# Reading a minibinder interface on an N-acetyltransferase

The surface covered by this binder combines an acidic helix and loop, strands bearing small and aromatic side chains, and a stretch rich in arginine and tyrosine. It belongs to the [ribosomal protein bS18]-alanine N-acetyltransferase of Actinomycetes.

Target sequence: MTTGTVTIGPLQHADVPKCHEIELALFPGEDPWSENAFHSELDNGNYYIGAYAADELVGYAGLAASPHEASVHTIAVVKHWQGRGVGKLLLRTLLARADEIGVPVYLEVRTDNEPAIAMYLAHGFEHLGLRRRYYQPSGADAYTMGRPAQSV

Starting minibinder, 70 residues: MEFLFFGYKPGDLLSRRRAKMFLYNNLRYAGVPEEDKHSIVDKILAELEAISPGEYLLEDIVALFRKYVR

Modelled complex:
């Protein structure tokens, strides 16, 4: 397995400084999440996961769910681990949780993030719309995308 | 009309980014047409900012949602 050296586990409060570092590196000018924002998300019981290579955090993702739908709050992979299937592993793990609940999944993604858009389309997401200047302070546009419920 | 709370509870403070996500998700759930959503979100966020700049109580978000969404 090409990602067999990467494991998925629950994101921990101890991971948060690294999450913030990754957030600043990947999303400058897009209102990056503070450490307090990450701590708050972990404390509210939403489903946050980390991807680990030899105990090093190399990616993270979060799903917020209700009985009726779920939202991908974040998904990120450190740059030198991108293109190795880590993002797909994180996404599939979130979607498995959504499928256990039996709900559709929604997200927003930068319109110029072609690799992420391609990954979402390959996993059953569809375009729903465009939100101009969604990201601040950069002013970048977002596509909204949704994936129908898949439960049986 | 039922709200999607996404794990937030009374007394929680939401940042502008999280409040925006919360509002859009609930507008979709309520069946609001896409063309109406951005105007509603802008108005609600402006009122929230006037109440408590930078962080918003869940209760204020819900009350304003009900004001603007029938």
């Amino acid at each position: 397995m090409t990602t067999g050296t990467v494991t998925i586990g629950p994101l921990q409060h101890a991971d948060v400084p690294k999450c913030h570092e990754i957030e600043l590196a990947l999303f400058p000018g897009e209102d990056p999440w503070s450490e307090n924002a990450f701590h708050s998300e972990l404390d509210n019981g939403n489903y946050y996961i980390g991807a680990y290579a030899a105990d090093e955090l190399v990616g993270y993702a979060g799903l917020a769910a209700s009985p009726h739908e779920a939202s991908v709050h974040t998904i990120a992979v450190v740059k030198h681990w991108q293109g190795r299937g880590v993002g797909k592993l994180l996404l599939r793990t979130l979607l498995a949780r959504a499928d256990e609940i039996g709900v559709p999944v929604y997200l927003e993604v930068r319109t110029d993030n072609e690799p992420a858009i391609a990954m979402y389309l390959a996993h059953g997401f569809e375009h729903l719309g465009l939100r101009r200047r969604y990201y601040q302070p950069s002013g970048a546009d977002a596509y909204t995308m949704g994936r129908p419920a898949q439960s049986v | 009309m039922e709200f999607l709370f996404f794990g937030y509870k009374p007394g929680d403070l939401l940042s502008r980014r999280r409040a925006k996500m919360f509002l859009y998700n609930n507008l979709r759930y309520a069946g609001v047409p896409e063309e109406d959503k951005h105007s509603i979100v802008d108005k609600i966020l402006a009122e929230l900012e006037a109440i408590s700049p930078g962080e918003y109580l869940l209760e204020d978000i819900v009350a304003l949602f009900r004001k603007y969404v029938r």

Nothing here is measured: every structure and every effect is a computed prediction. Each mutant is made from the running best, initially the starting design, and compared with it. Substitutions always refer to the binder.

## 1. F6→D

If F6→D is introduced, binding is predicted to weaken. In the binder's first loop, F6 rests against target A64, A65 and E69 and makes a backbone hydrogen bond to target N46. Aspartate removes the ring and may repel E69. The mutant cannot be placed reliably on the target.

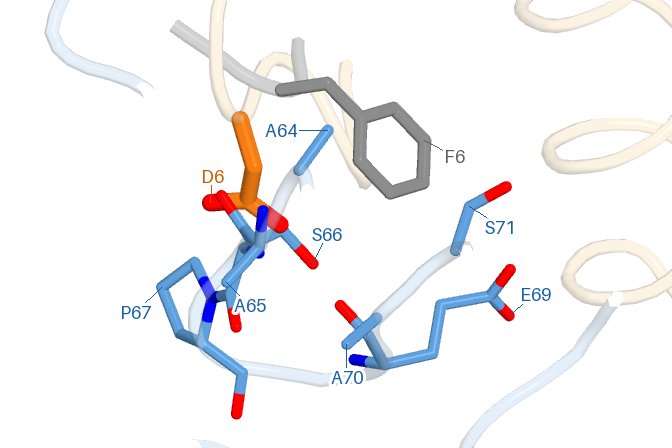
F6→D overlaid on the earlier pose, with the old side chain gray, the new one orange and target residues, including A64, A65 and E69, blue. Here and below, any dashes link polar atoms that lie close in one sampled model; the text goes by what most predictions agree on, which may be fewer bonds.

## 2. R17→E

The sequence containing R17→E is predicted to bind about as tightly as the running best. R17, in the first helix, forms a salt bridge with target E23, hydrogen bonds to the backbone of E30 and D31, and lies against D31 and W33. Glutamate should suit that acidic patch poorly, and the binder adopts a different pose, with E17 just grazing target P148. These contacts do not explain the tie, and R17 stays.

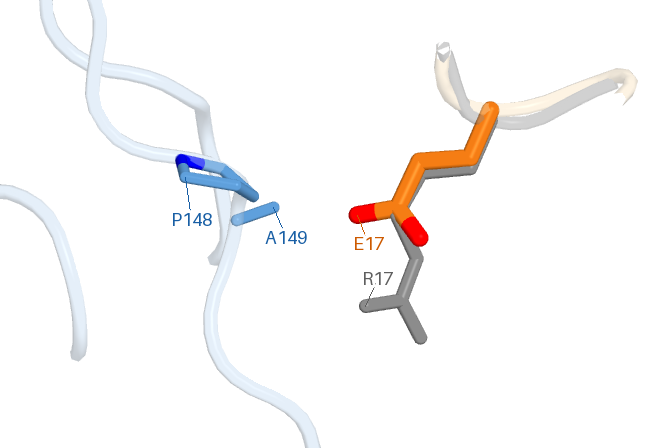
R17→E near target P148 and A149, with the old binder overlaid on the new pose.

## 3. R28→W

For R28→W, the predicted direction of binding is downward. R28, also in the first helix, pairs with target E69 and leans on Y106, although it sits near the target's positive R131. Tryptophan adds bulk and cannot form the salt bridge, and no dependable pose emerges.

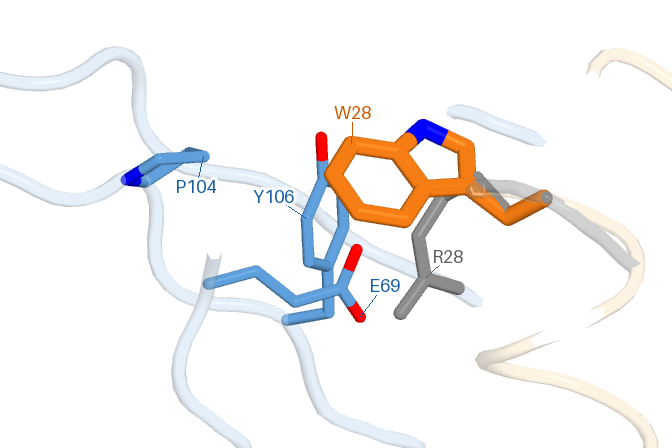
R28→W overlaid on the earlier pose, beside target E69, P104 and Y106.

## 4. R28→Y

In the R28→Y variant, predicted recognition of the target is poorer than in the running best. Tyrosine could in principle stack with target Y106, but it too lacks a charge to offer E69. The binder's placement is again uncertain.

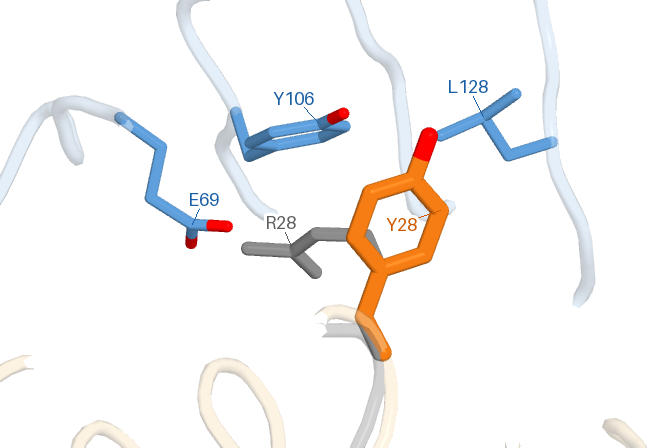
R28→Y overlaid on the earlier pose, beside target E69, Y106 and L128.

## 5. L4→D

If L4→D is introduced, binding is expected to weaken. The binder's loop residue L4 nestles against target H68 and E69, whereas the mutant has no well-defined pose. A shorter side chain bringing negative charge next to E69 is a plausible cause.

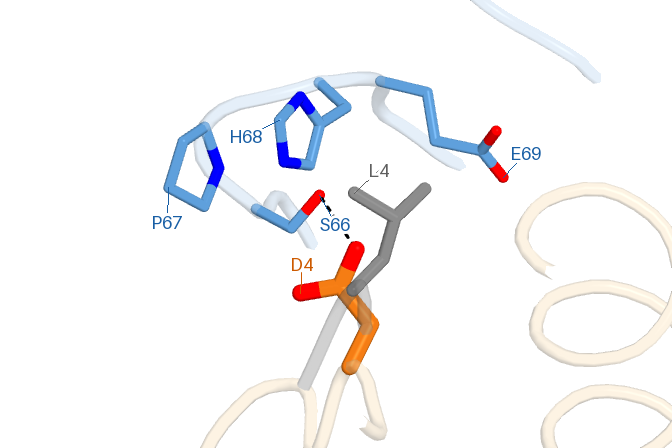
L4→D beside target S66, P67, H68 and E69.

## 6. L4→K

The sequence containing L4→K is predicted to bind more loosely. Lysine might seem a natural partner for target E69, yet no convincing arrangement replaces leucine's contacts. Since both charges fare worse, nonpolar contact probably matters more here than charge pairing.

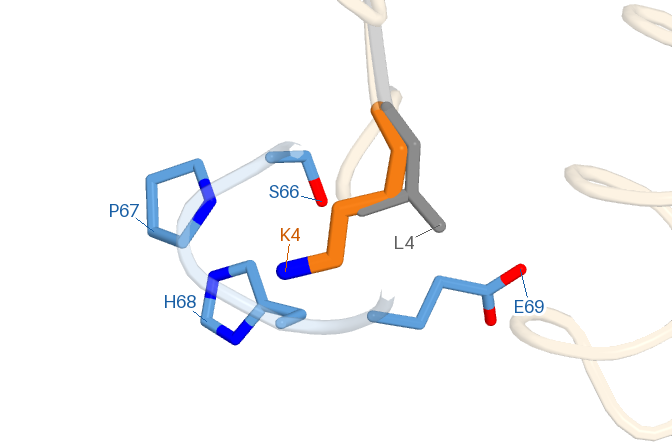
L4→K overlaid on the earlier pose, beside target H68 and E69.

## 7. F6→K

With F6→K, predicted binding moves downward. A flexible, charged chain replaces the flat ring lying on target A64, A65 and E69, and the pose becomes unreliable. Repulsion from E69 therefore cannot be the whole story at position 6.

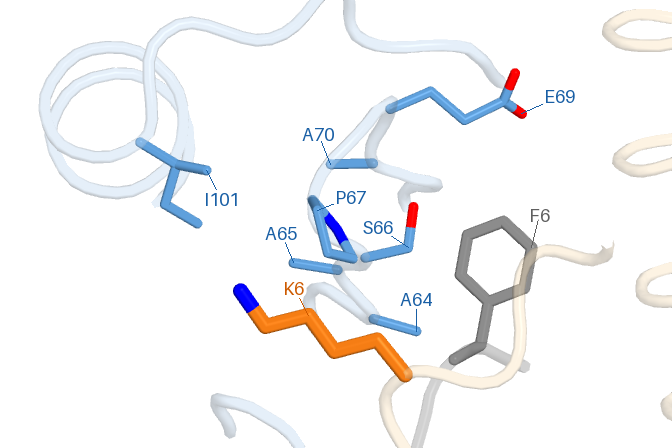
F6→K overlaid on the earlier pose, near target A64, A65, E69 and I101.

## 8. F6→R

In the F6→R variant, modelled recognition is poorer than in the running best. Arginine has a flat end group, but a strongly polar one, and the mutant finds no trustworthy placement. Together, the charged replacements suggest that the patch around target A64 and A65 prefers a hydrophobic cover.

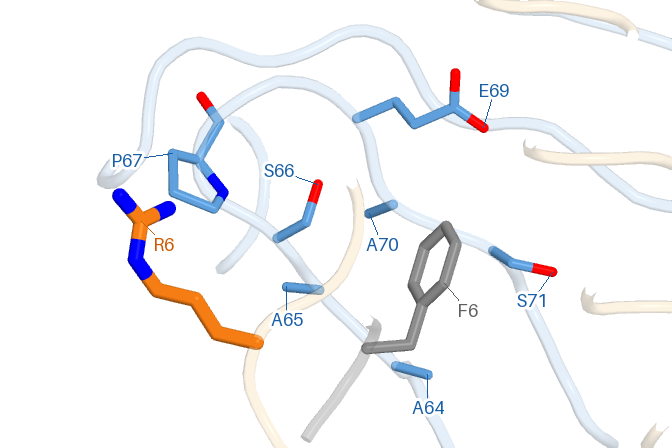
F6→R overlaid on the earlier pose, near target A64, A65, E69 and S71.

## 9. L4→F

If L4→F is introduced, computed binding weakens. Phenylalanine keeps the nonpolar character that leucine presents to target H68 and E69, yet the pose is left in doubt. Size and shape apparently count here as well as hydrophobicity.

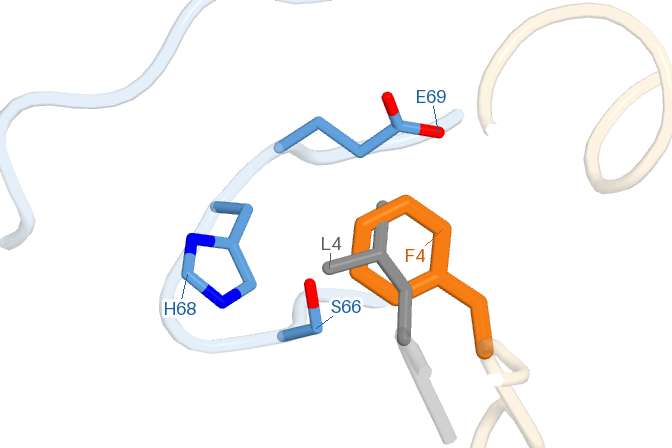
L4→F beside target S66, H68 and E69.

## 10. R17→Y

The sequence containing R17→Y is expected to bind more loosely. Tyrosine cannot reproduce the salt bridge to target E23 and is ill equipped to reach the backbone of both E30 and D31. No credible pose results. Arginine seems important for the original arrangement, since glutamate ties only in a different one.

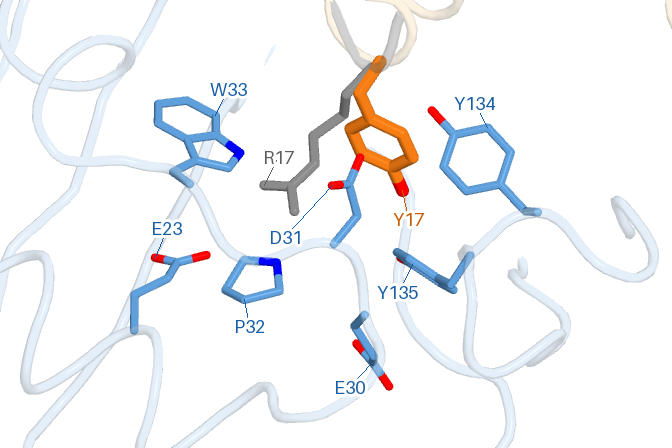
R17→Y overlaid on the earlier pose, among target E23, E30, D31 and W33.

## 11. R28→N

For R28→N, predicted binding heads downward. Asparagine is neutral and probably too short to take over the contacts with target E69 and Y106, and the binder cannot be positioned with confidence. Large and small replacements alike give up the salt bridge, making it the likely common cause.

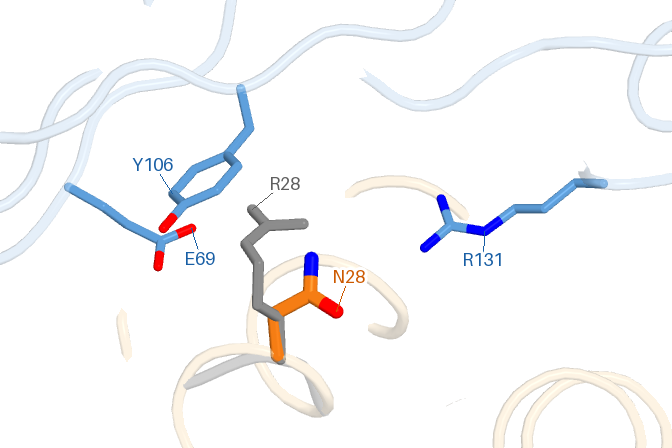
R28→N overlaid on the earlier pose, near target E69, Y106 and R131.

## 12. K9→S

In the K9→S variant, predicted recognition falls below that of the running best. The binder's loop residue K9 only brushes target N44, yet with serine the pose is uncertain. So slight a contact does not explain the result.

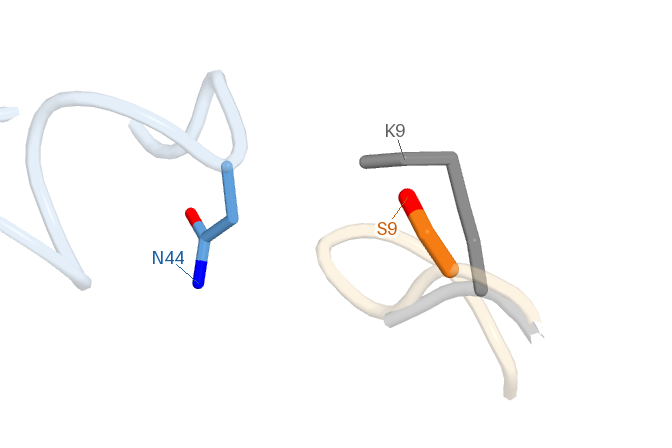
K9→S overlaid on the earlier pose, near target N44.

## 13. Y8→F

If Y8→F is introduced, binding is predicted to improve greatly. Y8, in the same loop, hydrogen bonds to target E41. F8 gives up that bond and only skims target S40, E41 and N44, while binder L4 loses its contact with target H68.

The contacts alone do not account for the gain. One possibility is that removing water from the hydroxyl costs more than its hydrogen bond repays, especially as E41 already has a partner in binder R18. This mutant becomes the running best.

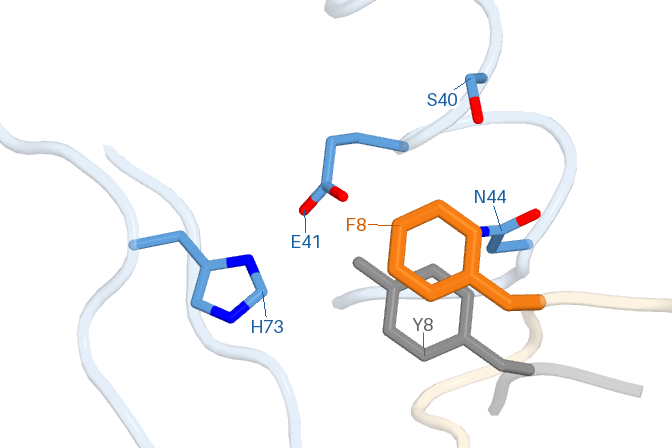
Y8→F beside target S40, E41, N44 and H73.

## 14. G7→L

The sequence containing G7→L is predicted to bind far more loosely than the running best. G7 lies between the binder's F6 and F8, in light contact with target N44, and the mutant has no reliable pose. Leucine may crowd the interface or disfavor a backbone conformation open to glycine. G7 is retained.

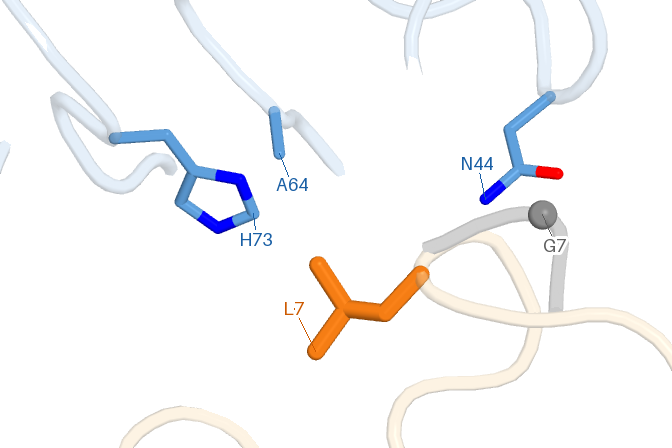
G7→L overlaid on the earlier pose, near target N44, A64 and H73.

## 15. Y24→L

With Y24→L, predicted binding moves sharply downward. Y24, in the first helix, lies against target R131 and Y134, and so does leucine. Elsewhere, binder F6 gains contact with target E69, and binder R28 is no longer close to target R131. Neither change explains the loss. A flat ring probably fits against arginine and tyrosine better than a branched chain does. Y24 stays.

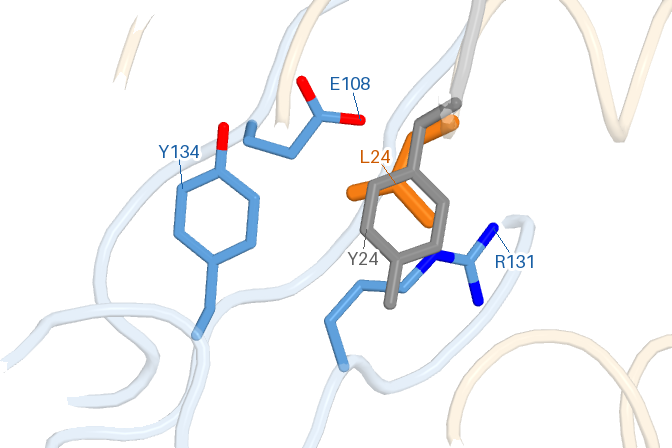
Y24→L beside target E108, R131 and Y134.

## 16. H38→Q

In the H38→Q variant, predicted recognition is improved over the running best. H38, in the second helix, scarcely reaches target R132, whereas glutamine hydrogen bonds to that residue's backbone. Its flexible side chain may position a polar group better than the histidine ring can. The substitution is carried forward with Y8→F.

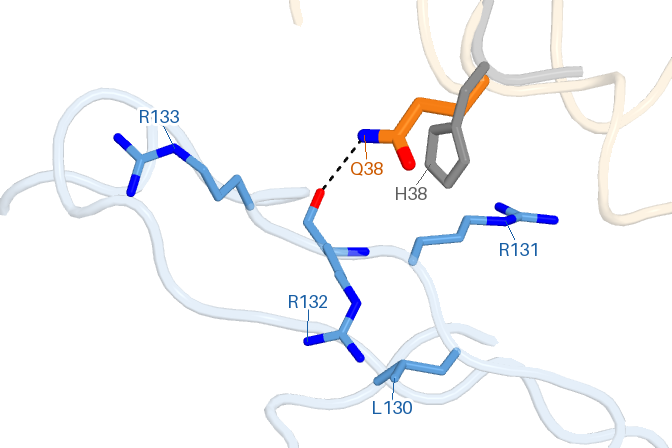
H38→Q beside target L130, R131, R132 and R133.

## 17. R16→D

If R16→D is introduced, binding is expected to improve. R16, at the start of the first helix, has only glancing contact with target D31, while D16 hydrogen bonds to it through the binder's backbone. Binder F6 gains contact with target S66 and E69, and binder G7 adds a backbone hydrogen bond to target N44. Binder R18 loses its hydrogen bond to target S40.

Charge alone would argue against an acid near D31. However, aspartate often stabilizes the start of a helix, which may help seat the binder. The substitution is kept.

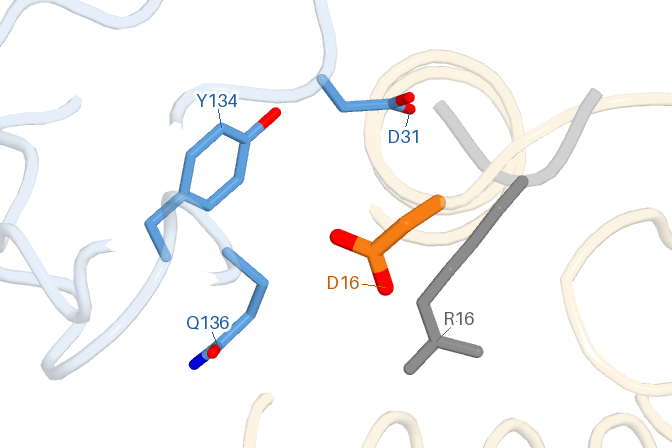
R16→D near target D31, Y134 and Q136.

## What this target wants from a binder

The best design overall carries Y8→F + R16→D + H38→Q. It is predicted to bind far better than the start, and its interface is modelled with confidence.

Final sequence: MEFLFFGFKPGDLLSDRRAKMFLYNNLRYAGVPEEDKQSIVDKILAELEAISPGEYLLEDIVALFRKYVR

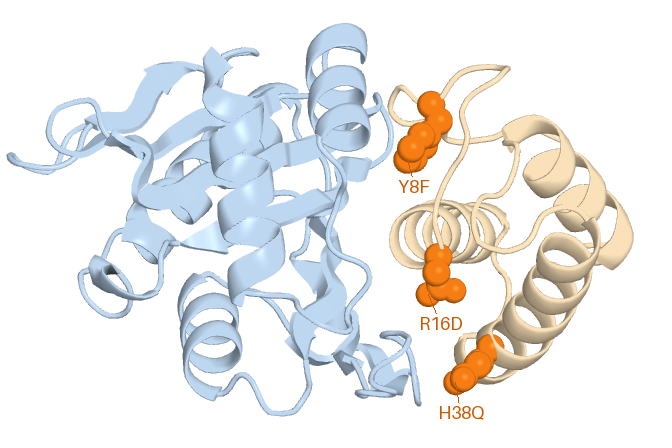
The final complex, with the target pale blue, the binder pale orange and the side chains of Y8→F + R16→D + H38→Q as orange spheres.

In the binder's first loop, the predictions favor nonpolar side chains of the proper shape: leucine at 4 against target E69, phenylalanine at 6 over target A64 and A65, and phenylalanine rather than tyrosine at 8. They also favor keeping G7 and K9, both of which hydrogen bond to target N44 in the final model.

In the helices, they favor aspartate at 16, arginine at 17 to meet target E23 in this pose, a tyrosine ring at 24 against target R131 and Y134, arginine at 28 for target E69, and glutamine at 38 for the backbone of target R132. Binder R18 and E34 form salt bridges with target E41 and R131 respectively, binder M21 rests on target W33 and H73, and binder Y29 meets target H68, though these positions are untested.

The predictions argue against charge at 4 or 6, extra bulk at 4 or 7, serine at 9, tyrosine at 17, leucine at 24, and neutral replacements for the arginine at 28.